# Reading a minibinder's interface with a Roadblock/LAMTOR2 protein

The target, a Roadblock/LAMTOR2 domain-containing protein from Nitrososphaerota: MIMDYDQICKNVLGIDPKVRFAGICDETGETKYGGMREGLTSLLSPQESQKSNLQAVGRWGLRKSLTSKTGRGIYAMTQYEKLTRITIPLDDDHLLVVTTEVDADHRNIINNTLKLIQQ

The starting 72-residue binder: NELIKIIKKMMKRVKNPSTREVLRQAYDIAKNIDDPDDLIIRLMQLMDQFADNIEALKIAVRLIKFVQKRRQ

The site is a helical stretch of the target from Gln47 to Ser65, flanked by loops carrying Glu27, Thr28, Asp92 and Asp93. The binder meets it mainly with helices 3 and 4. All structures and binding changes here are computed, and none has been checked by measurement.

## 1. I64W

Problem: Ile64, in binder helix 4, grazes the target's Gly58 and Gly61. What does tryptophan do here?

Solution: Predicted affinity is much lower than for the starting design, and no reliable bound structure emerges. Glycines let a partner helix come close, probably too close to admit so large a ring.

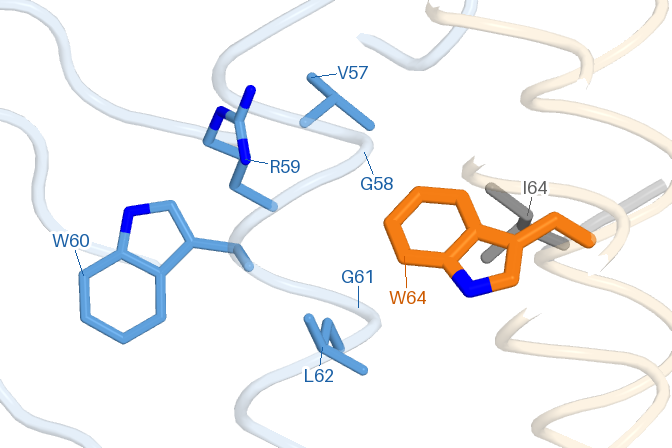
I64W near target Gly58 and Gly61, with the old side chain gray, the new one orange and target residues blue. Each close-up shows one of several predicted models, with close polar atoms joined by dashes; the text goes by what most predictions agree on, which may be fewer bonds.

## 2. D52E

Problem: The binder's loop residue Asp52 makes a backbone hydrogen bond with target Lys51. How does the longer glutamate fare?

Solution: Predicted affinity is about the same. Glu52 forms a salt bridge with Lys51 instead, and binder Lys65 gains one with target Asp93. Such pairs may add little when they compete with water. Asp52 stays.

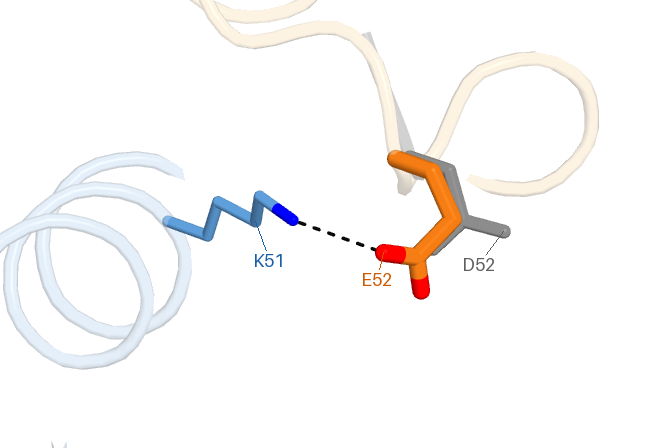
D52E beside target Lys51.

## 3. K65R

Problem: Lys65, in binder helix 4, hydrogen-bonds to the backbone of target Asp92. What changes with arginine?

Solution: Little changes in predicted affinity. Arginine keeps that bond, lies against target Glu27 and pairs with Asp93. Either positive side chain seems to suit these acidic loops, and lysine is retained.

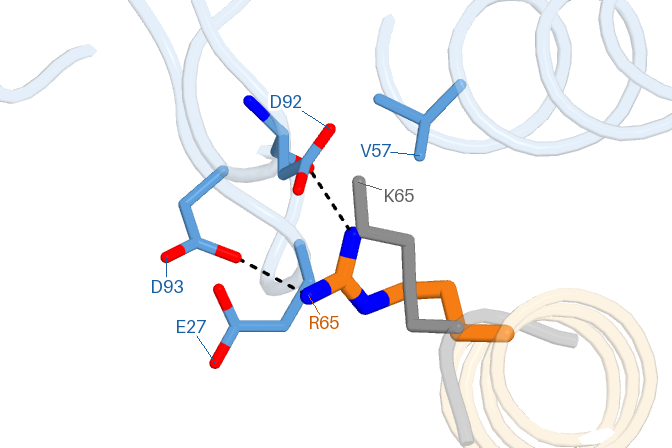
K65R among target Glu27, Asp92 and Asp93.

## 4. R71M

Problem: Binder Arg71, late in helix 4, hydrogen-bonds to the backbone of target Lys64 and rests on Ser65. What if it becomes methionine?

Solution: The mutant has similar predicted affinity and is set aside. Methionine still touches Ser65 but loses the hydrogen bond, suggesting that this peripheral bond contributes little.

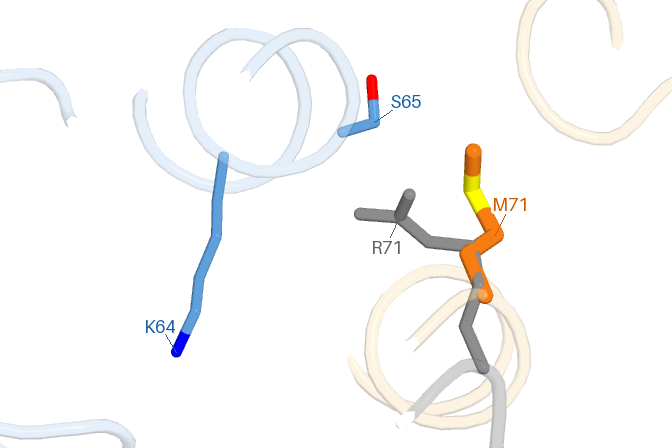
R71M beside target Lys64 and Ser65.

## 5. V61K

Problem: Val61, in binder helix 4, sits against target Glu27, Leu54 and Val57. What is the effect of lysine?

Solution: Predicted affinity is far lower, with no convincing docked arrangement. Although Glu27 offers an opposite charge, a long, charged side chain probably cannot replace valine's compact fit against Leu54 and Val57.

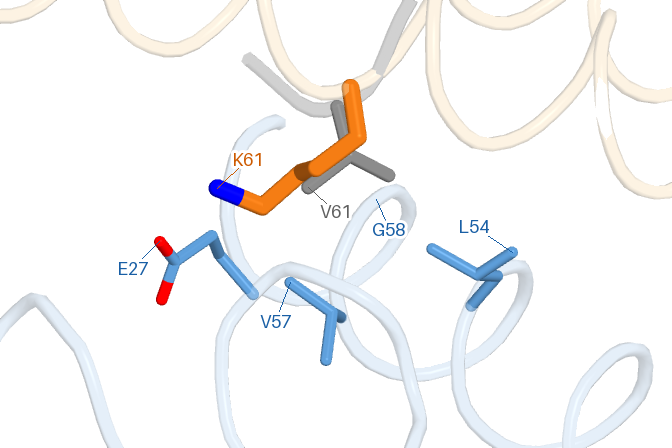
V61K with target Glu27, Leu54 and Val57.

## 6. K58P

Problem: Binder Lys58 lies along target Leu54. How does the design respond to proline at this helix 4 position?

Solution: The mutant's predicted affinity is much lower, and its placement on the target is uncertain. Proline lacks the backbone hydrogen that helices use for bonding, so it likely distorts helix 4 as well as removing lysine's contact.

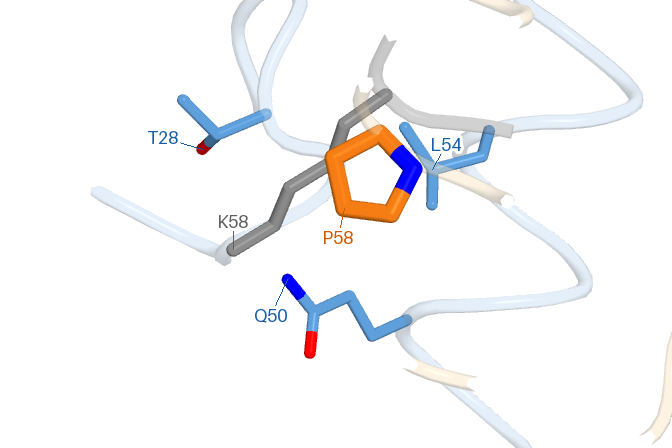
K58P near target Thr28, Gln50 and Leu54.

## 7. Q72Y

Problem: Gln72, at the binder's tail, has no lasting contact with the target. What does tyrosine do there?

Solution: Predicted affinity is essentially unchanged. The ring only brushes target Lys64, apparently too lightly to matter. The starting sequence remains the best design so far.

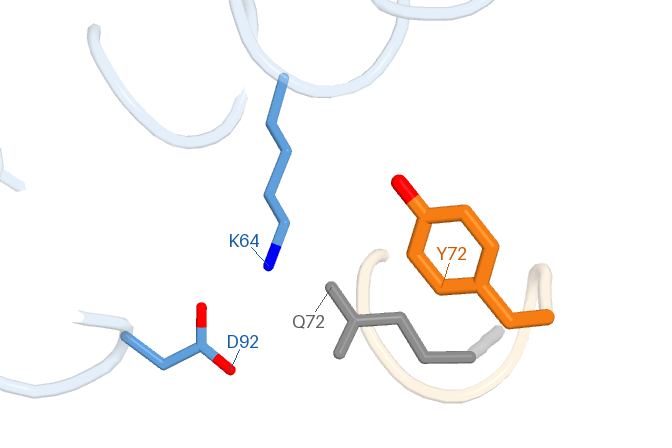
Q72Y near target Lys64 and Asp92.

## 8. M44F

Problem: Met44, in binder helix 3, covers target Gly58 and Arg59. How does phenylalanine compare?

Solution: Predicted affinity is higher, making this mutant the best design so far. Phe44 keeps those contacts and also reaches target Leu62. A flat, rigid ring plausibly covers the surface left open by glycine better than flexible methionine does.

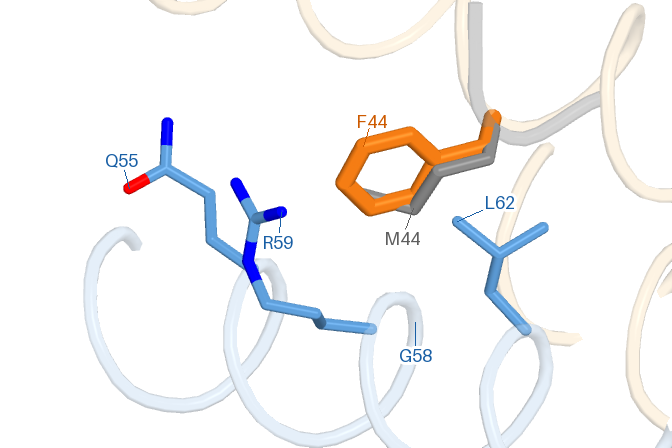
M44F against target Gly58, Arg59 and Leu62.

## 9. D48Q

Problem: Asp48, a turn further along binder helix 3, makes no consistent target contact. What happens with glutamine?

Solution: The substitution gives higher predicted affinity and is carried forward with M44F. Gln48 hydrogen-bonds to target Gln55. Its extra length probably brings that partner within reach, and glutamine also generally suits helices better than aspartate.

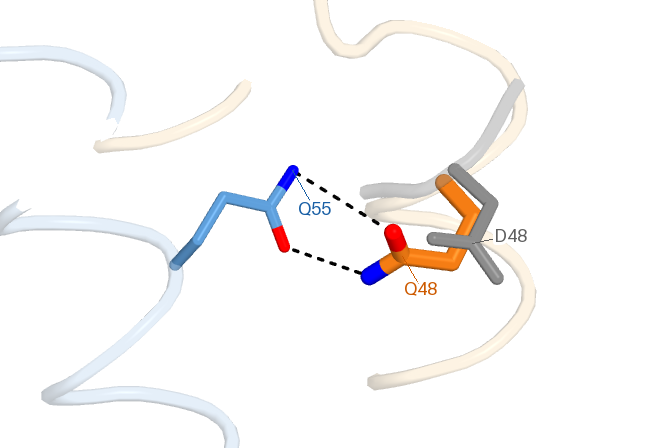
D48Q beside target Gln55.

## 10. I64K

Problem: Binder Ile64 still lightly touches target Gly58 and Gly61. How does lysine fare in its place?

Solution: Predicted affinity is far lower than for the best design so far, and no dependable complex is modelled. Together with I64W, this suggests a confined, nonpolar space that tolerates neither bulk nor charge, however slight isoleucine's contacts look.

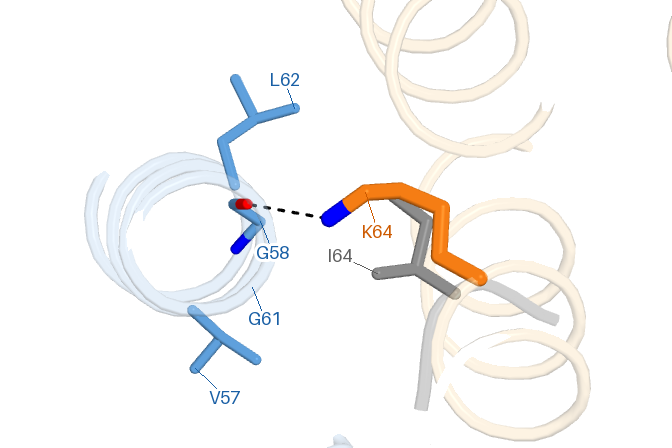
I64K near target Gly58 and Gly61.

## 11. L57R

Problem: Leu57, in binder helix 4, nestles against target Lys51 and Leu54. What follows from substituting arginine?

Solution: Much lower predicted affinity follows, and the model cannot place the binder with confidence. Arginine likely spoils hydrophobic packing while bringing a positive charge near Lys51. Leucine stays.

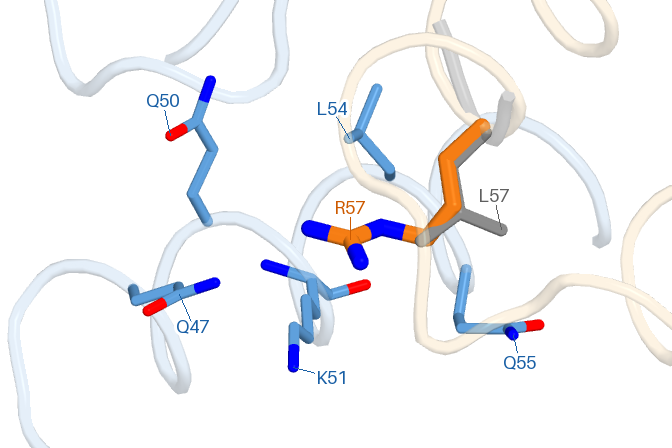
L57R laid onto the earlier design's pose, near target Lys51 and Leu54.

## 12. R62N

Problem: Arg62, in binder helix 4, just reaches target Glu27. What is the result with asparagine?

Solution: Predicted affinity is lower, so arginine is kept. Asn62 also skims Glu27, while binder Lys65 loses its packing there and forms a salt bridge with target Asp93. These contacts do not clearly explain the result. Losing positive charge near the acidic loops, or asparagine's weaker helix preference, may be responsible.

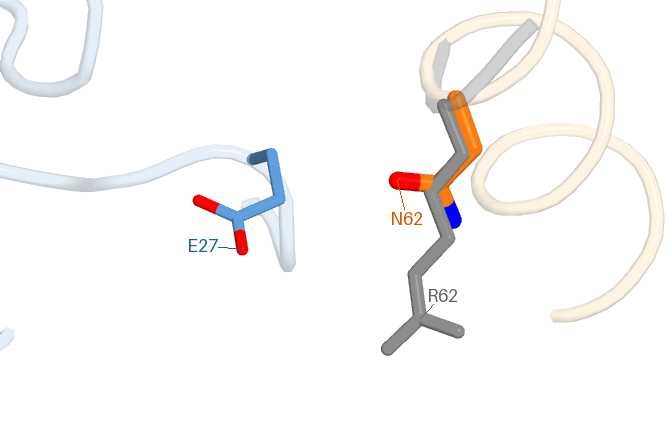
R62N beside target Glu27.

## 13. I40K

Problem: Ile40, in binder helix 3, leans on target Leu62. What does lysine do at this position?

Solution: This mutant has higher predicted affinity and becomes the best design so far. Lys40 hydrogen-bonds to target Ser65 and the backbone of Gly61. Binder Gln68 loses its bonds to those same partners, and binder Met47 loses contact with target Gly58. Lysine may serve the polar groups at this end of the target helix well enough to outweigh those losses.

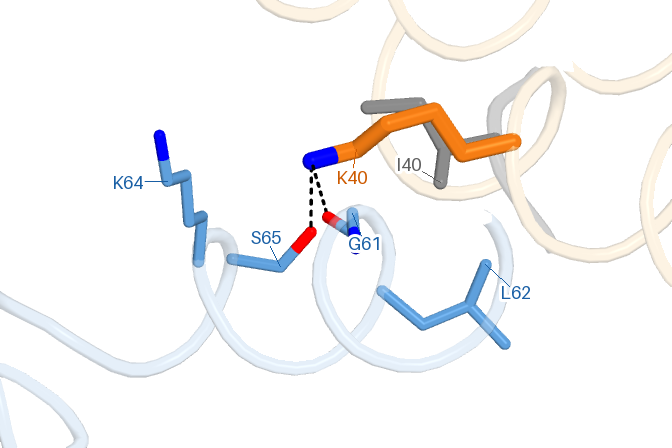
I40K with target Gly61, Leu62 and Ser65.

## 14. I41V and Q68N

Problem: At this stage, Ile41 in binder helix 3 has no persistent target contact, and Gln68 in helix 4 rests on target Lys64. What happens when they shorten to valine and asparagine together?

Solution: Predicted affinity is higher, and both substitutions are carried forward. Val41 likewise makes no regular contact, while Asn68 keeps touching Lys64 and hydrogen-bonds to the backbone of target Gly61. Binder Met47 and Ile64 now pack against target Gly58 and Gly61 respectively, though binder Lys65 loses its bond to the Asp92 backbone. The helices may sit more snugly, but neither substitution can be credited alone.

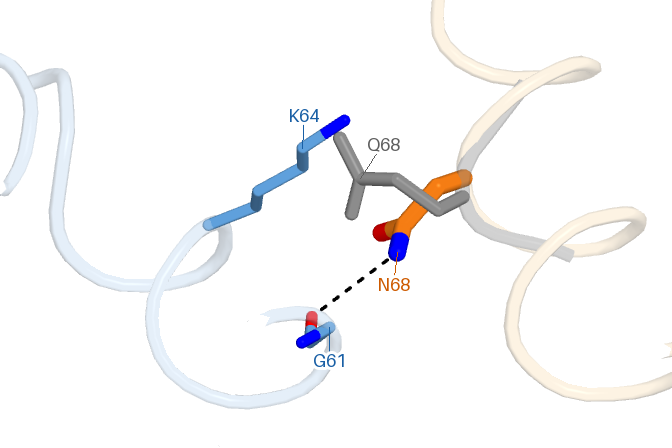
Q68N beside target Gly61 and Lys64.

## 15. D37N

Problem: Asp37, in binder helix 3, touches and hydrogen-bonds to target Ser65. What comes of removing its charge with asparagine?

Solution: Predicted affinity holds about level. Asn37 makes the same contacts, so hydrogen bonding seems to matter more here than charge. Aspartate is retained.

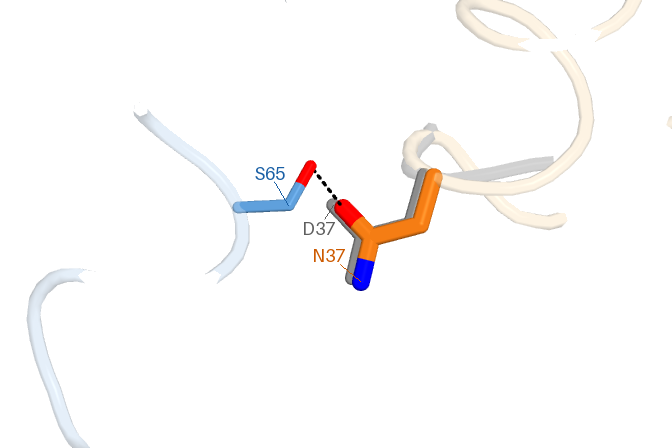
D37N beside target Ser65.

## 16. A51S

Problem: Ala51, in a binder loop, has only glancing contact with target Lys51 and Gln55. How does serine compare?

Solution: There is no appreciable change in predicted affinity, and alanine stays. Serine's contacts are equally faint, and its hydroxyl apparently finds no firm partner.

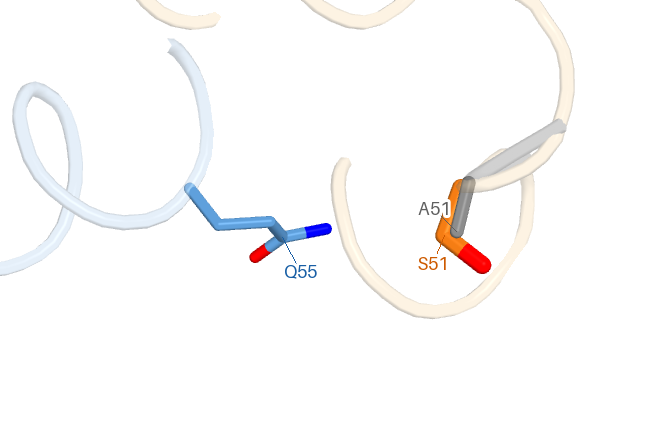
A51S near target Gln55.

## What the predictions favor

The best design overall is mutant 14, carrying I40K, I41V, M44F, D48Q and Q68N. Its predicted affinity is much higher than that of the starting design, and its interface is modelled with confidence.

Its sequence: NELIKIIKKMMKRVKNPSTREVLRQAYDIAKNIDDPDDLKVRLFQLMQQFADNIEALKIAVRLIKFVNKRRQ

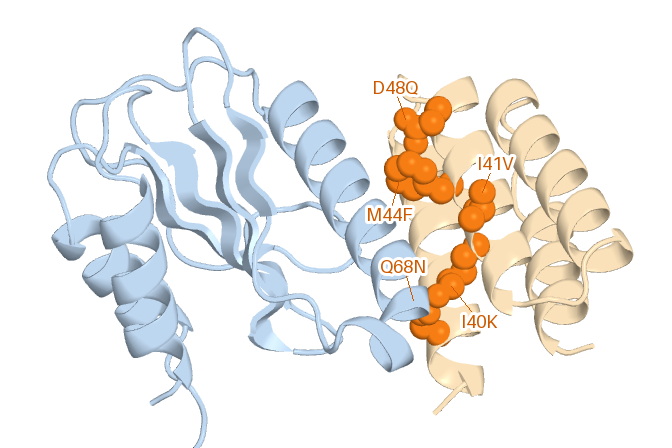
The final complex, with the target pale blue, the binder pale orange and side chains that differ from the start as orange spheres.

The predictions favor a nonpolar center. Binder Leu57, Val61 and Ile64 follow the target helix from Lys51 to Gly61, while aromatic Phe44 covers target Gly58, Arg59 and Leu62.

Around that center, they favor polar side chains of suitable reach: binder Gln48 for target Gln55, and binder Lys40 for target Ser65 and the Gly61 backbone. Binder Asn68 also bonds to that backbone, though its benefit is seen only together with Val41. Facing the target's acidic loops, arginine is preferred to asparagine at binder position 62, and either lysine or arginine serves at 65. Binder positions 37, 51, 52, 71 and 72 tolerate the substitutions tried without predicted gain.

The changes to avoid are positive charge at binder positions 57, 61 and 64, a bulky ring at 64, and proline at 58 within helix 4.